# Designing a minibinder against a fimbrial usher protein

A phenylalanine on a loop, with a bulky aromatic ring for a binder to pack against, was the most distinctive residue of this site. It belonged to a fimbrial outer membrane usher protein from Enterobacteriaceae, represented here by what may be a single domain.

Target sequence: MVDFETETSKPFYFLARRADGEPLTFGYEVEDDEGNNVGLVGQGSRVFIRTEKVPVSVKVATDKQQGLFCKITFDKQIDENNVYICR

Starting minibinder, 78 residues: NEPVLSPNMSMKEYRAVMKQLMKQLEKKYGKGGIEEAQKAFMKFLKKHRNALYSLFGIDVDKMTKKDGKDFFNADKSL

Predicted complex (target, then binder):
């Protein structure tokens, strides 16, 4: 039986910035703790993810040539009025 | 095979399509044809604007030139 992720996964959106205050790079991929691509950085440094529930953390690519990522952590919910810091 | 985006594809399928697209662009234009590859990439995004909006809330018509370059460069390979 094929797993129907779309039936149990939900879209989440949140604003985020790098620790240095710079926006995340549009189109860069977002990974969960298992290394799965779960989303993308959108316009205005708004991050889109699609997961079953709010994750503990995600990684966002910051430098494709050096393979660098920063990490965003959540406290059980995503506050759409917050600007998360990707460290 | 022509890469195609659909509004209800999984993230895994999306990544596979985009990887296929980037491989085709590199093959067609080579490393020296980056500007042509970027134009073709933007044409692909415009062709699939509805899918991108459905999947990610991305409004292709509001993308800046910088957004387009960043999106094109998101894949590690060209």
């Amino acid at each position: 039986m094929v797993d129907f992720e779309t039936e149990t996964s939900k879209p989440f959106y949140f604003l985020a910035r790098r620790a240095d205050g710079e926006p995340l790079t549009f189109g860069y991929e977002v990974e969960d703790d298992e290394g799965n691509n779960v989303g993308l950085v959108g316009q205005g440094s708004r991050v889109f993810i699609r997961t079953e529930k709010v994750p503990v953390s995600v990684k966002v690519a910051t430098d494709k040539q050096q393979g660098l990522f920063c990490k965003i952590t959540f406290d059980k919910q995503i506050d759409e009025n917050n600007v998360y810091i990707c460290r | 095979n022509e890469p195609v985006l659909s509004p209800n594809m999984s993230m895994k399928e999306y990544r596979a399509v985009m990887k296929q697209l980037m491989k085709q662009l590199e093959k067609k234009y080579g490393k020296g044809g980056i500007e042509e590859a970027q134009k073709a990439f933007m044409k692909f995004l415009k062709k699939h604007r509805n899918a991108l909006y459905s999947l990610f809330g991305i409004d292709v018509d509001k993308m800046t030139k910088k957004d387009g370059k960043d999106f094109f460069n998101a894949d590690k390979s060209l």

All structures and binding effects came from a prediction model, so they are presumably sensible estimates, but none was measured.

At the start, the binder's Ile58, Met63, Asp67 and Phe71 surrounded that phenylalanine, the target's Phe26. On the neighbouring strands, the binder's first helix reached the target's Asn37 to Leu40, and its second helix touched Leu40 and Phe48. Every substitution below was made in the binder, and each mutant was compared with the running best.

## M63L

The predicted effect of M63L was negative. The binder's loop methionine had rested on the target's Phe26; leucine kept that contact and added Gln43. The contacts did not explain the decline, though a branched side chain may have fitted less comfortably than a flexible one.

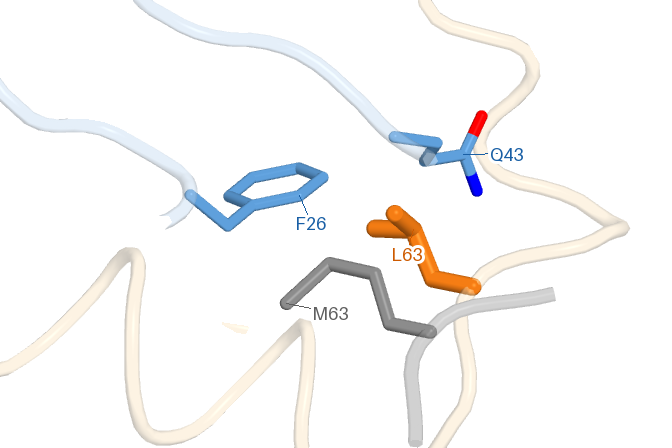
M63L beside the target's Phe26 and Gln43, with the old side chain gray, the new one orange and target residues blue. Each close-up shows one of several predicted models, with close polar atoms joined by dashes; the description keeps to bonds found in a majority of the models.

## S54A, L55F, K76A and S77M

This mutant came out ahead in the prediction and became the running best. In the second helix, Leu55 had only grazed the target's Phe48, whereas Phe55 lay against the target's Arg50, which also formed backbone hydrogen bonds with binder residues 54 and 55. In the third helix, Ala76 brushed the target's Lys64 and Met77 found no steady partner. Aromatic rings pair well with arginine, a plausible source of the gain, but no substitution was tested alone.

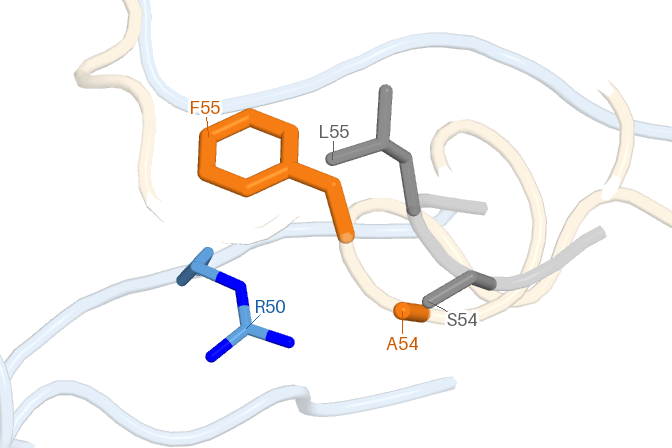
L55F and S54A with the target's Arg50.

## F56Y, I58T, D67E and N73L

Predicted affinity was far lower, and the model could not place the binder confidently. The binder's Phe56 had packed on the target's Leu40, Ile58 and Asp67 on Phe26, and Asn73 only marginally on Lys64. Adding hydroxyl groups at two hydrophobic contacts may have been costly.

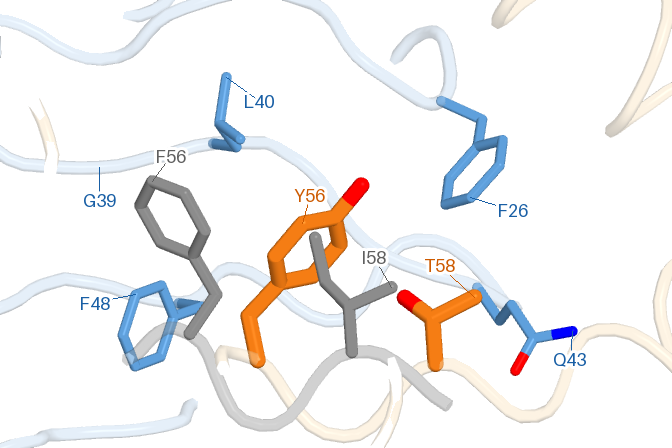
F56Y and I58T among the target's Phe26, Gly39, Leu40, Gln43 and Phe48.

## M22A

M22A scored below the running best. Neither side chain at this first-helix position held a target contact, so the methionine perhaps supported the binder's own fold.

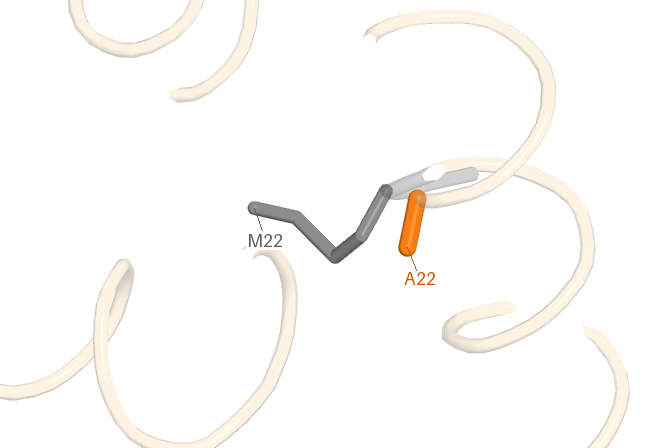
M22A, with no target residue close enough to draw.

## E2P

E2P left predicted affinity essentially unchanged and was not kept. This loop position near the binder's N terminus had no lasting target contact in either form.

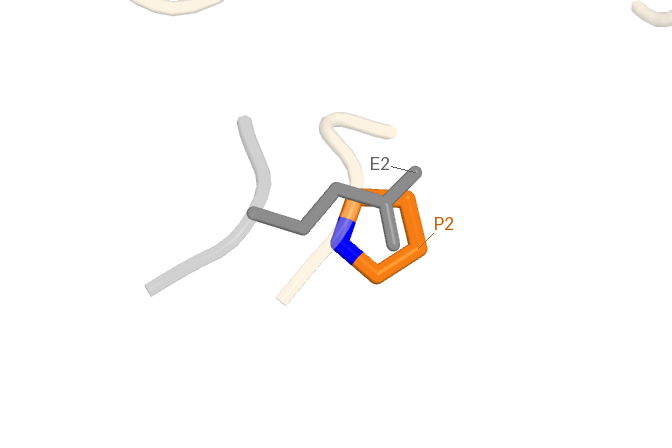
E2P, with no target residue within drawing range.

## M11Y, F55Q, M63Y and A76W

The predicted effect was strongly negative, with no reliable pose. The binder's Met11 had covered the target's Asn37 to Gly39, Phe55 had met Arg50, Met63 had met Phe26, and Ala76 had skimmed Lys64. Three large rings may have crowded the interface while glutamine removed a useful one.

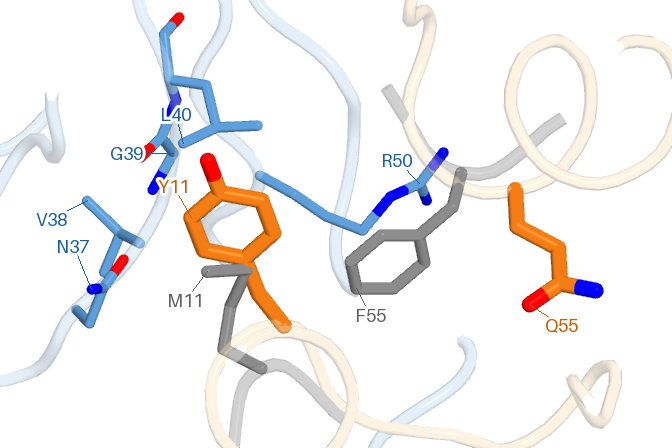
M11Y and F55Q laid onto the earlier pose, with the target's Asn37, Val38, Gly39, Leu40 and Arg50.

## F56M, K62E, D67Q and F71Y

This mutant was far inferior by the score and lacked a credible binding position. The binder's Phe56 and Phe71 had both packed on the target's Leu40, with Phe71 also covering Phe26 and Gly27. Asp67 had touched the target's Phe26, and Lys62 had grazed Gln43. Altering both rings could have undermined the hydrophobic centre.

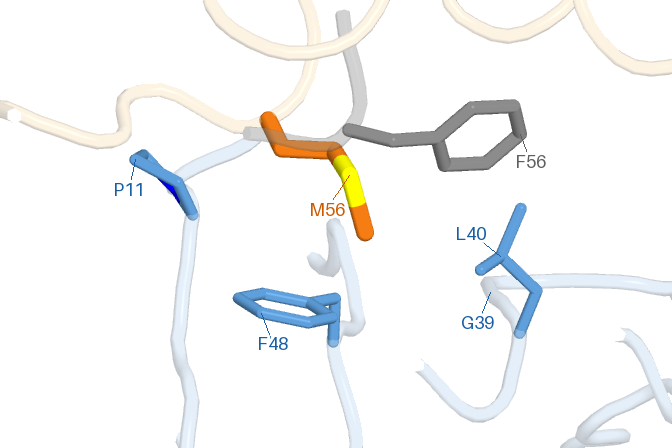
F56M with the target's Pro11, Gly39, Leu40 and Phe48.

## G57Y

G57Y scored about level with the running best, which stayed in place. The binder's loop glycine had made glancing contact with the target's Tyr13 and Phe48, and tyrosine packed properly on Tyr13. Losing glycine's backbone freedom may have offset the added packing.

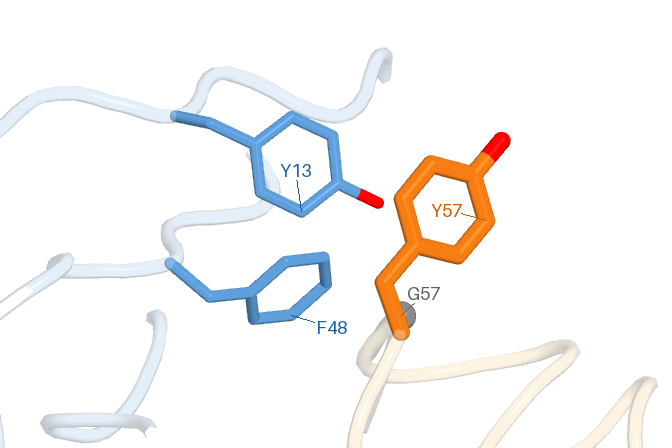
G57Y next to the target's Tyr13 and Phe48.

## R15E, F56H, G57I and T64R

These substitutions came out far behind in the prediction, leaving the pose uncertain. The binder's Arg15 had packed on the target's Asn37 and Phe56 on Leu40, while Gly57 and Thr64 had contributed little or no contact. Polar histidine seemed a poor partner for leucine, although the charge reversal or loop changes could also have hurt.

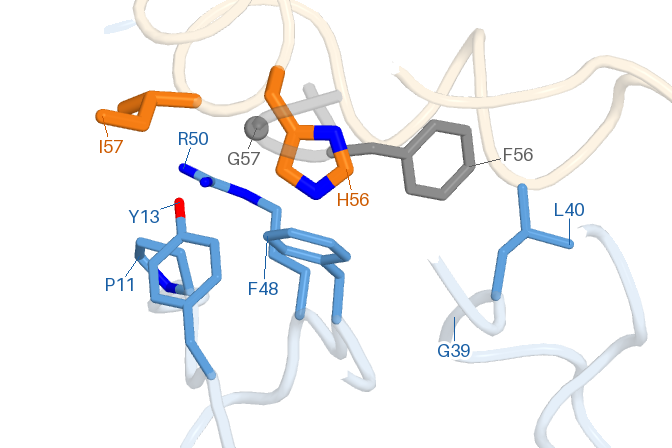
F56H and G57I with the target's Pro11, Tyr13, Gly39, Leu40, Phe48 and Arg50.

## R15M

The predicted effect of R15M was neutral, and arginine was retained. Methionine packed on the target's Asn37 as arginine had, suggesting that a long side chain sufficed for this contact without a charge.

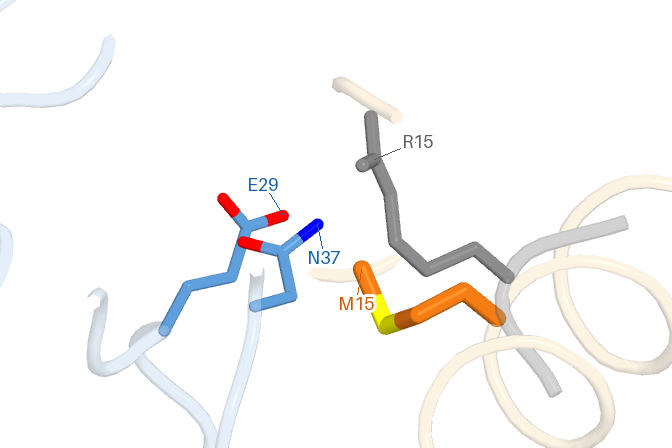
R15M near the target's Glu29 and Asn37.

## A76R

Predicted affinity was higher with A76R, making it the running best. Alanine had brushed the target's Lys64, yet arginine held no steady target contact. The interface offered no explanation; arginine may simply have suited an exposed helix position.

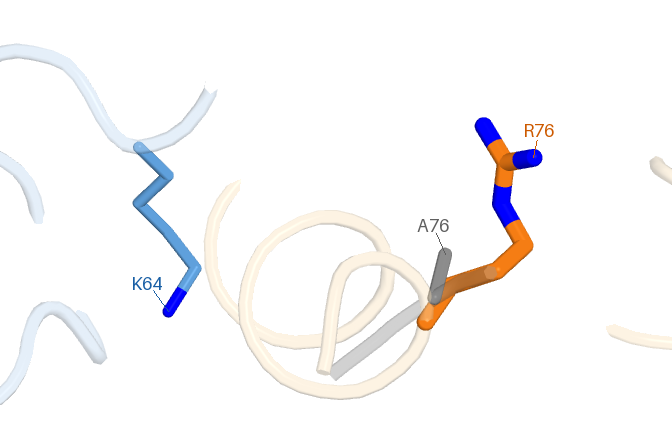
A76R and the target's Lys64.

## Y14L, R15E, F56W and A74D

This mutant scored far below the running best and could not be docked with confidence. The binder's Tyr14 had grazed the target's Leu40, Arg15 had met Asn37, and Phe56 had packed on Leu40 and Phe48. Ala74 had sat against the target's Gly27 and Tyr28, with a backbone hydrogen bond to Lys64. Tryptophan may have been too large for its space, or aspartate too polar for alanine's.

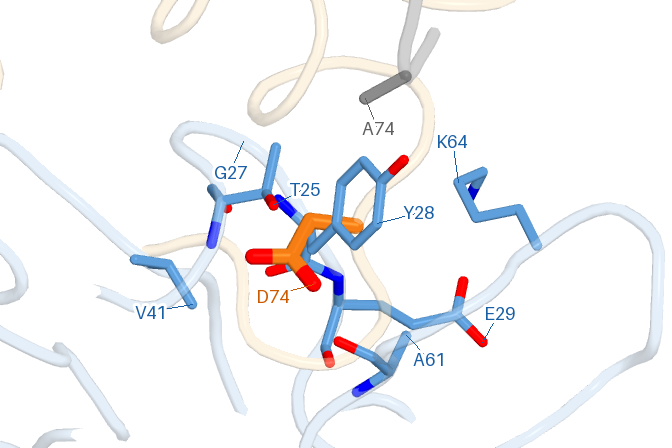
A74D laid onto the earlier pose, with the target's Thr25, Gly27, Tyr28, Glu29, Val41, Ala61 and Lys64.

## F55I

F55I alone had a large negative predicted effect. The binder's phenylalanine had packed on the target's Phe48 and Arg50, while isoleucine scarcely reached Phe48 and lost Arg50. Hydrophobicity was apparently not enough: the ring's reach and flat face seemed to matter, consistent with the earlier gain from the mutant containing L55F.

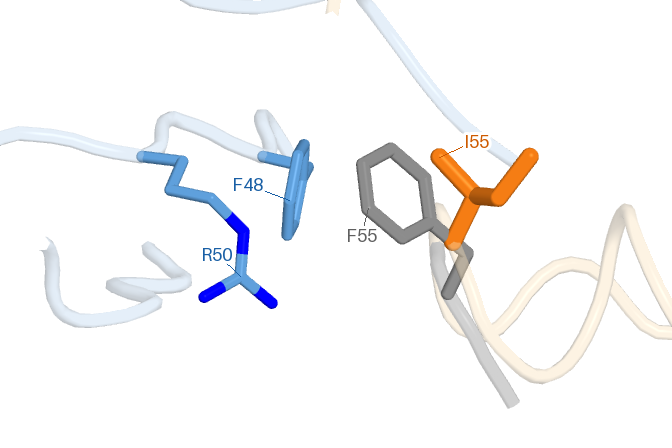
F55I with the target's Phe48 and Arg50.

## A74E

A74E was roughly equal by the score and was not carried forward. Glutamate lost alanine's contacts with the target's Gly27, Tyr28 and Lys64, and the pose shifted. Packing was also lost between binder Met11 and target Gly39, Phe55 and Phe48, and Phe56 and Leu40. In exchange, the binder's Met11 and Arg15 formed hydrogen bonds with the target's Glu7 and Asn37, and Ile34 met Gln65. A similar score thus concealed a different interface.

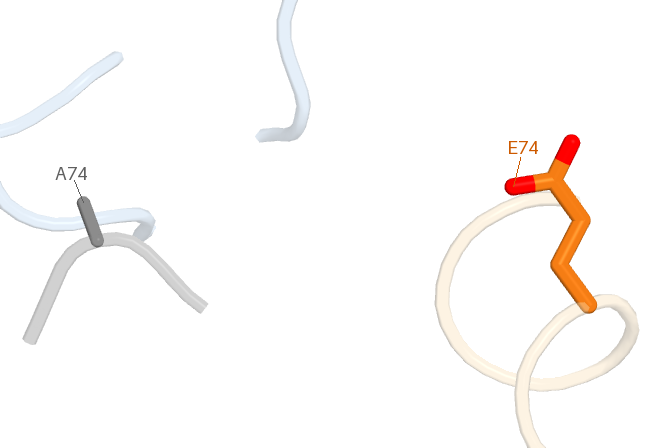
A74E with the old binder laid onto the new pose and no target residue near enough to draw.

## S10A, F56D, V60A and D70E

Predicted affinity was much lower, and no trustworthy pose emerged. The binder's Phe56 had packed on the target's Leu40 and Phe48, and Asp70 on Thr25 and Phe26. Val60 had grazed the target's Gln43, and Ser10 had no steady contact. Placing a carboxylate against hydrophobic side chains was the likeliest problem, though it was not isolated.

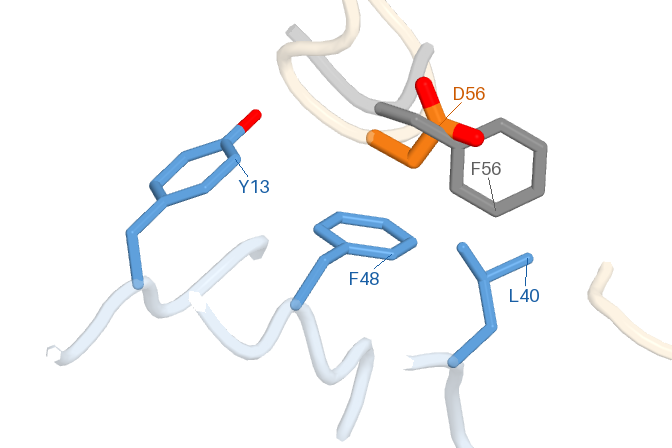
F56D with the target's Tyr13, Leu40 and Phe48.

## D75T

D75T was superior by the score and became the running best. Neither residue at this third-helix position held a target contact. Elsewhere, the binder's Met11 gained packing on the target's Asn37, and Arg15 packed and formed a salt bridge with the target's Glu29. The benefit was presumably indirect, perhaps from a small adjustment of the helices.

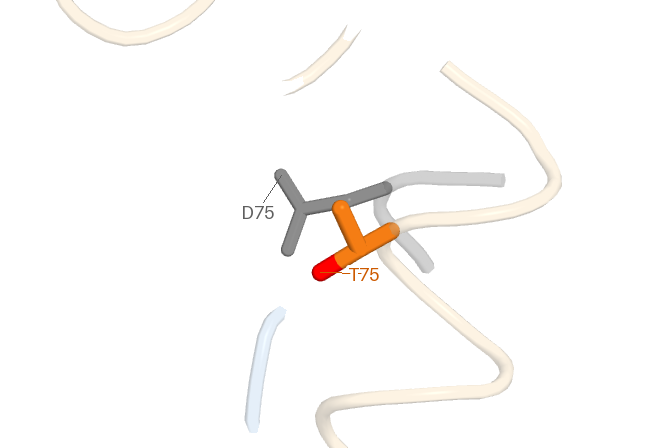
D75T, with no target residue close enough to show.

## R15L, K62E, F71Q and A74L

This mutant fell far behind in the prediction and had no dependable pose. Leucine could not keep the salt bridge from binder Arg15 to target Glu29, and glutamine removed the ring covering the target's Phe26, Gly27 and Leu40. Leu74 added bulk beside the target's Gly27 and Tyr28, while Glu62 reversed a charge near Gln43. Any of these could have contributed.

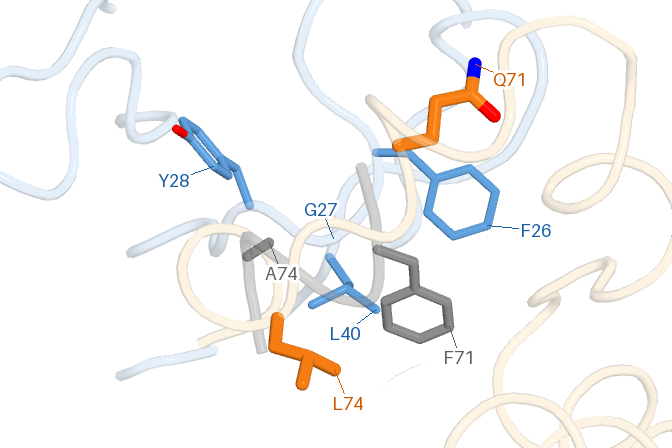
F71Q and A74L laid onto the earlier pose, with the target's Phe26, Gly27, Tyr28 and Leu40.

## The final design

The overall best carried S54A, L55F, D75T, K76R (by way of alanine) and S77M. It scored far above the start, with a confidently predicted interface in which the binder's Met77 also packed on the target's Tyr28 and Lys64, and Leu78 on Glu29.

Final sequence: NEPVLSPNMSMKEYRAVMKQLMKQLEKKYGKGGIEEAQKAFMKFLKKHRNALYAFFGIDVDKMTKKDGKDFFNATRML

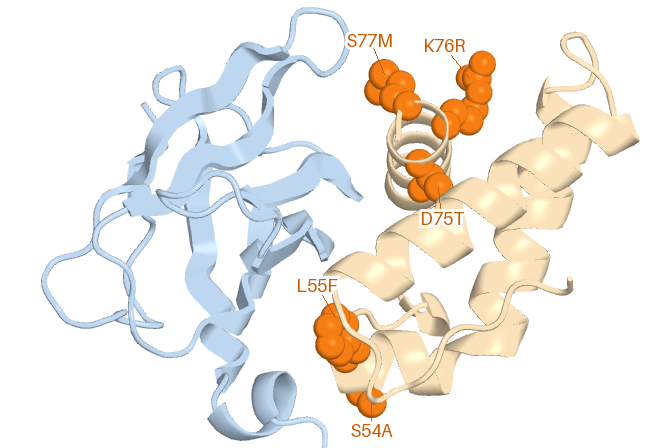
The final complex, with the target pale blue, the binder pale orange and side chains that differ from the start as orange spheres.

## What the target wanted

The predictions favored an aromatic ring at binder position 55, against the target's Phe48 and Arg50, where isoleucine was a poor replacement. They also favored keeping the binder's Phe56 on the target's Leu40 and Phe48, and Phe71 across Phe26, Gly27 and Leu40. Every mutant that replaced either ring lost its confident pose, though always with other substitutions present.

Around the target's Phe26, the best model kept the binder's Ile58, Asp67 and Met63, the last preferred over leucine. A small Ala74 preserved the pose against the target's Gly27 and Tyr28. The binder's Met11 covered the target's Asn37 to Gly39, and Arg15 paired with Glu29, although methionine had served equally well before that bridge appeared.

Away from direct contact, the predictions favored the binder's Met22, Thr75 and Arg76. They argued against putting polar or charged groups on the hydrophobic centre, and against changing several of its contacts at once.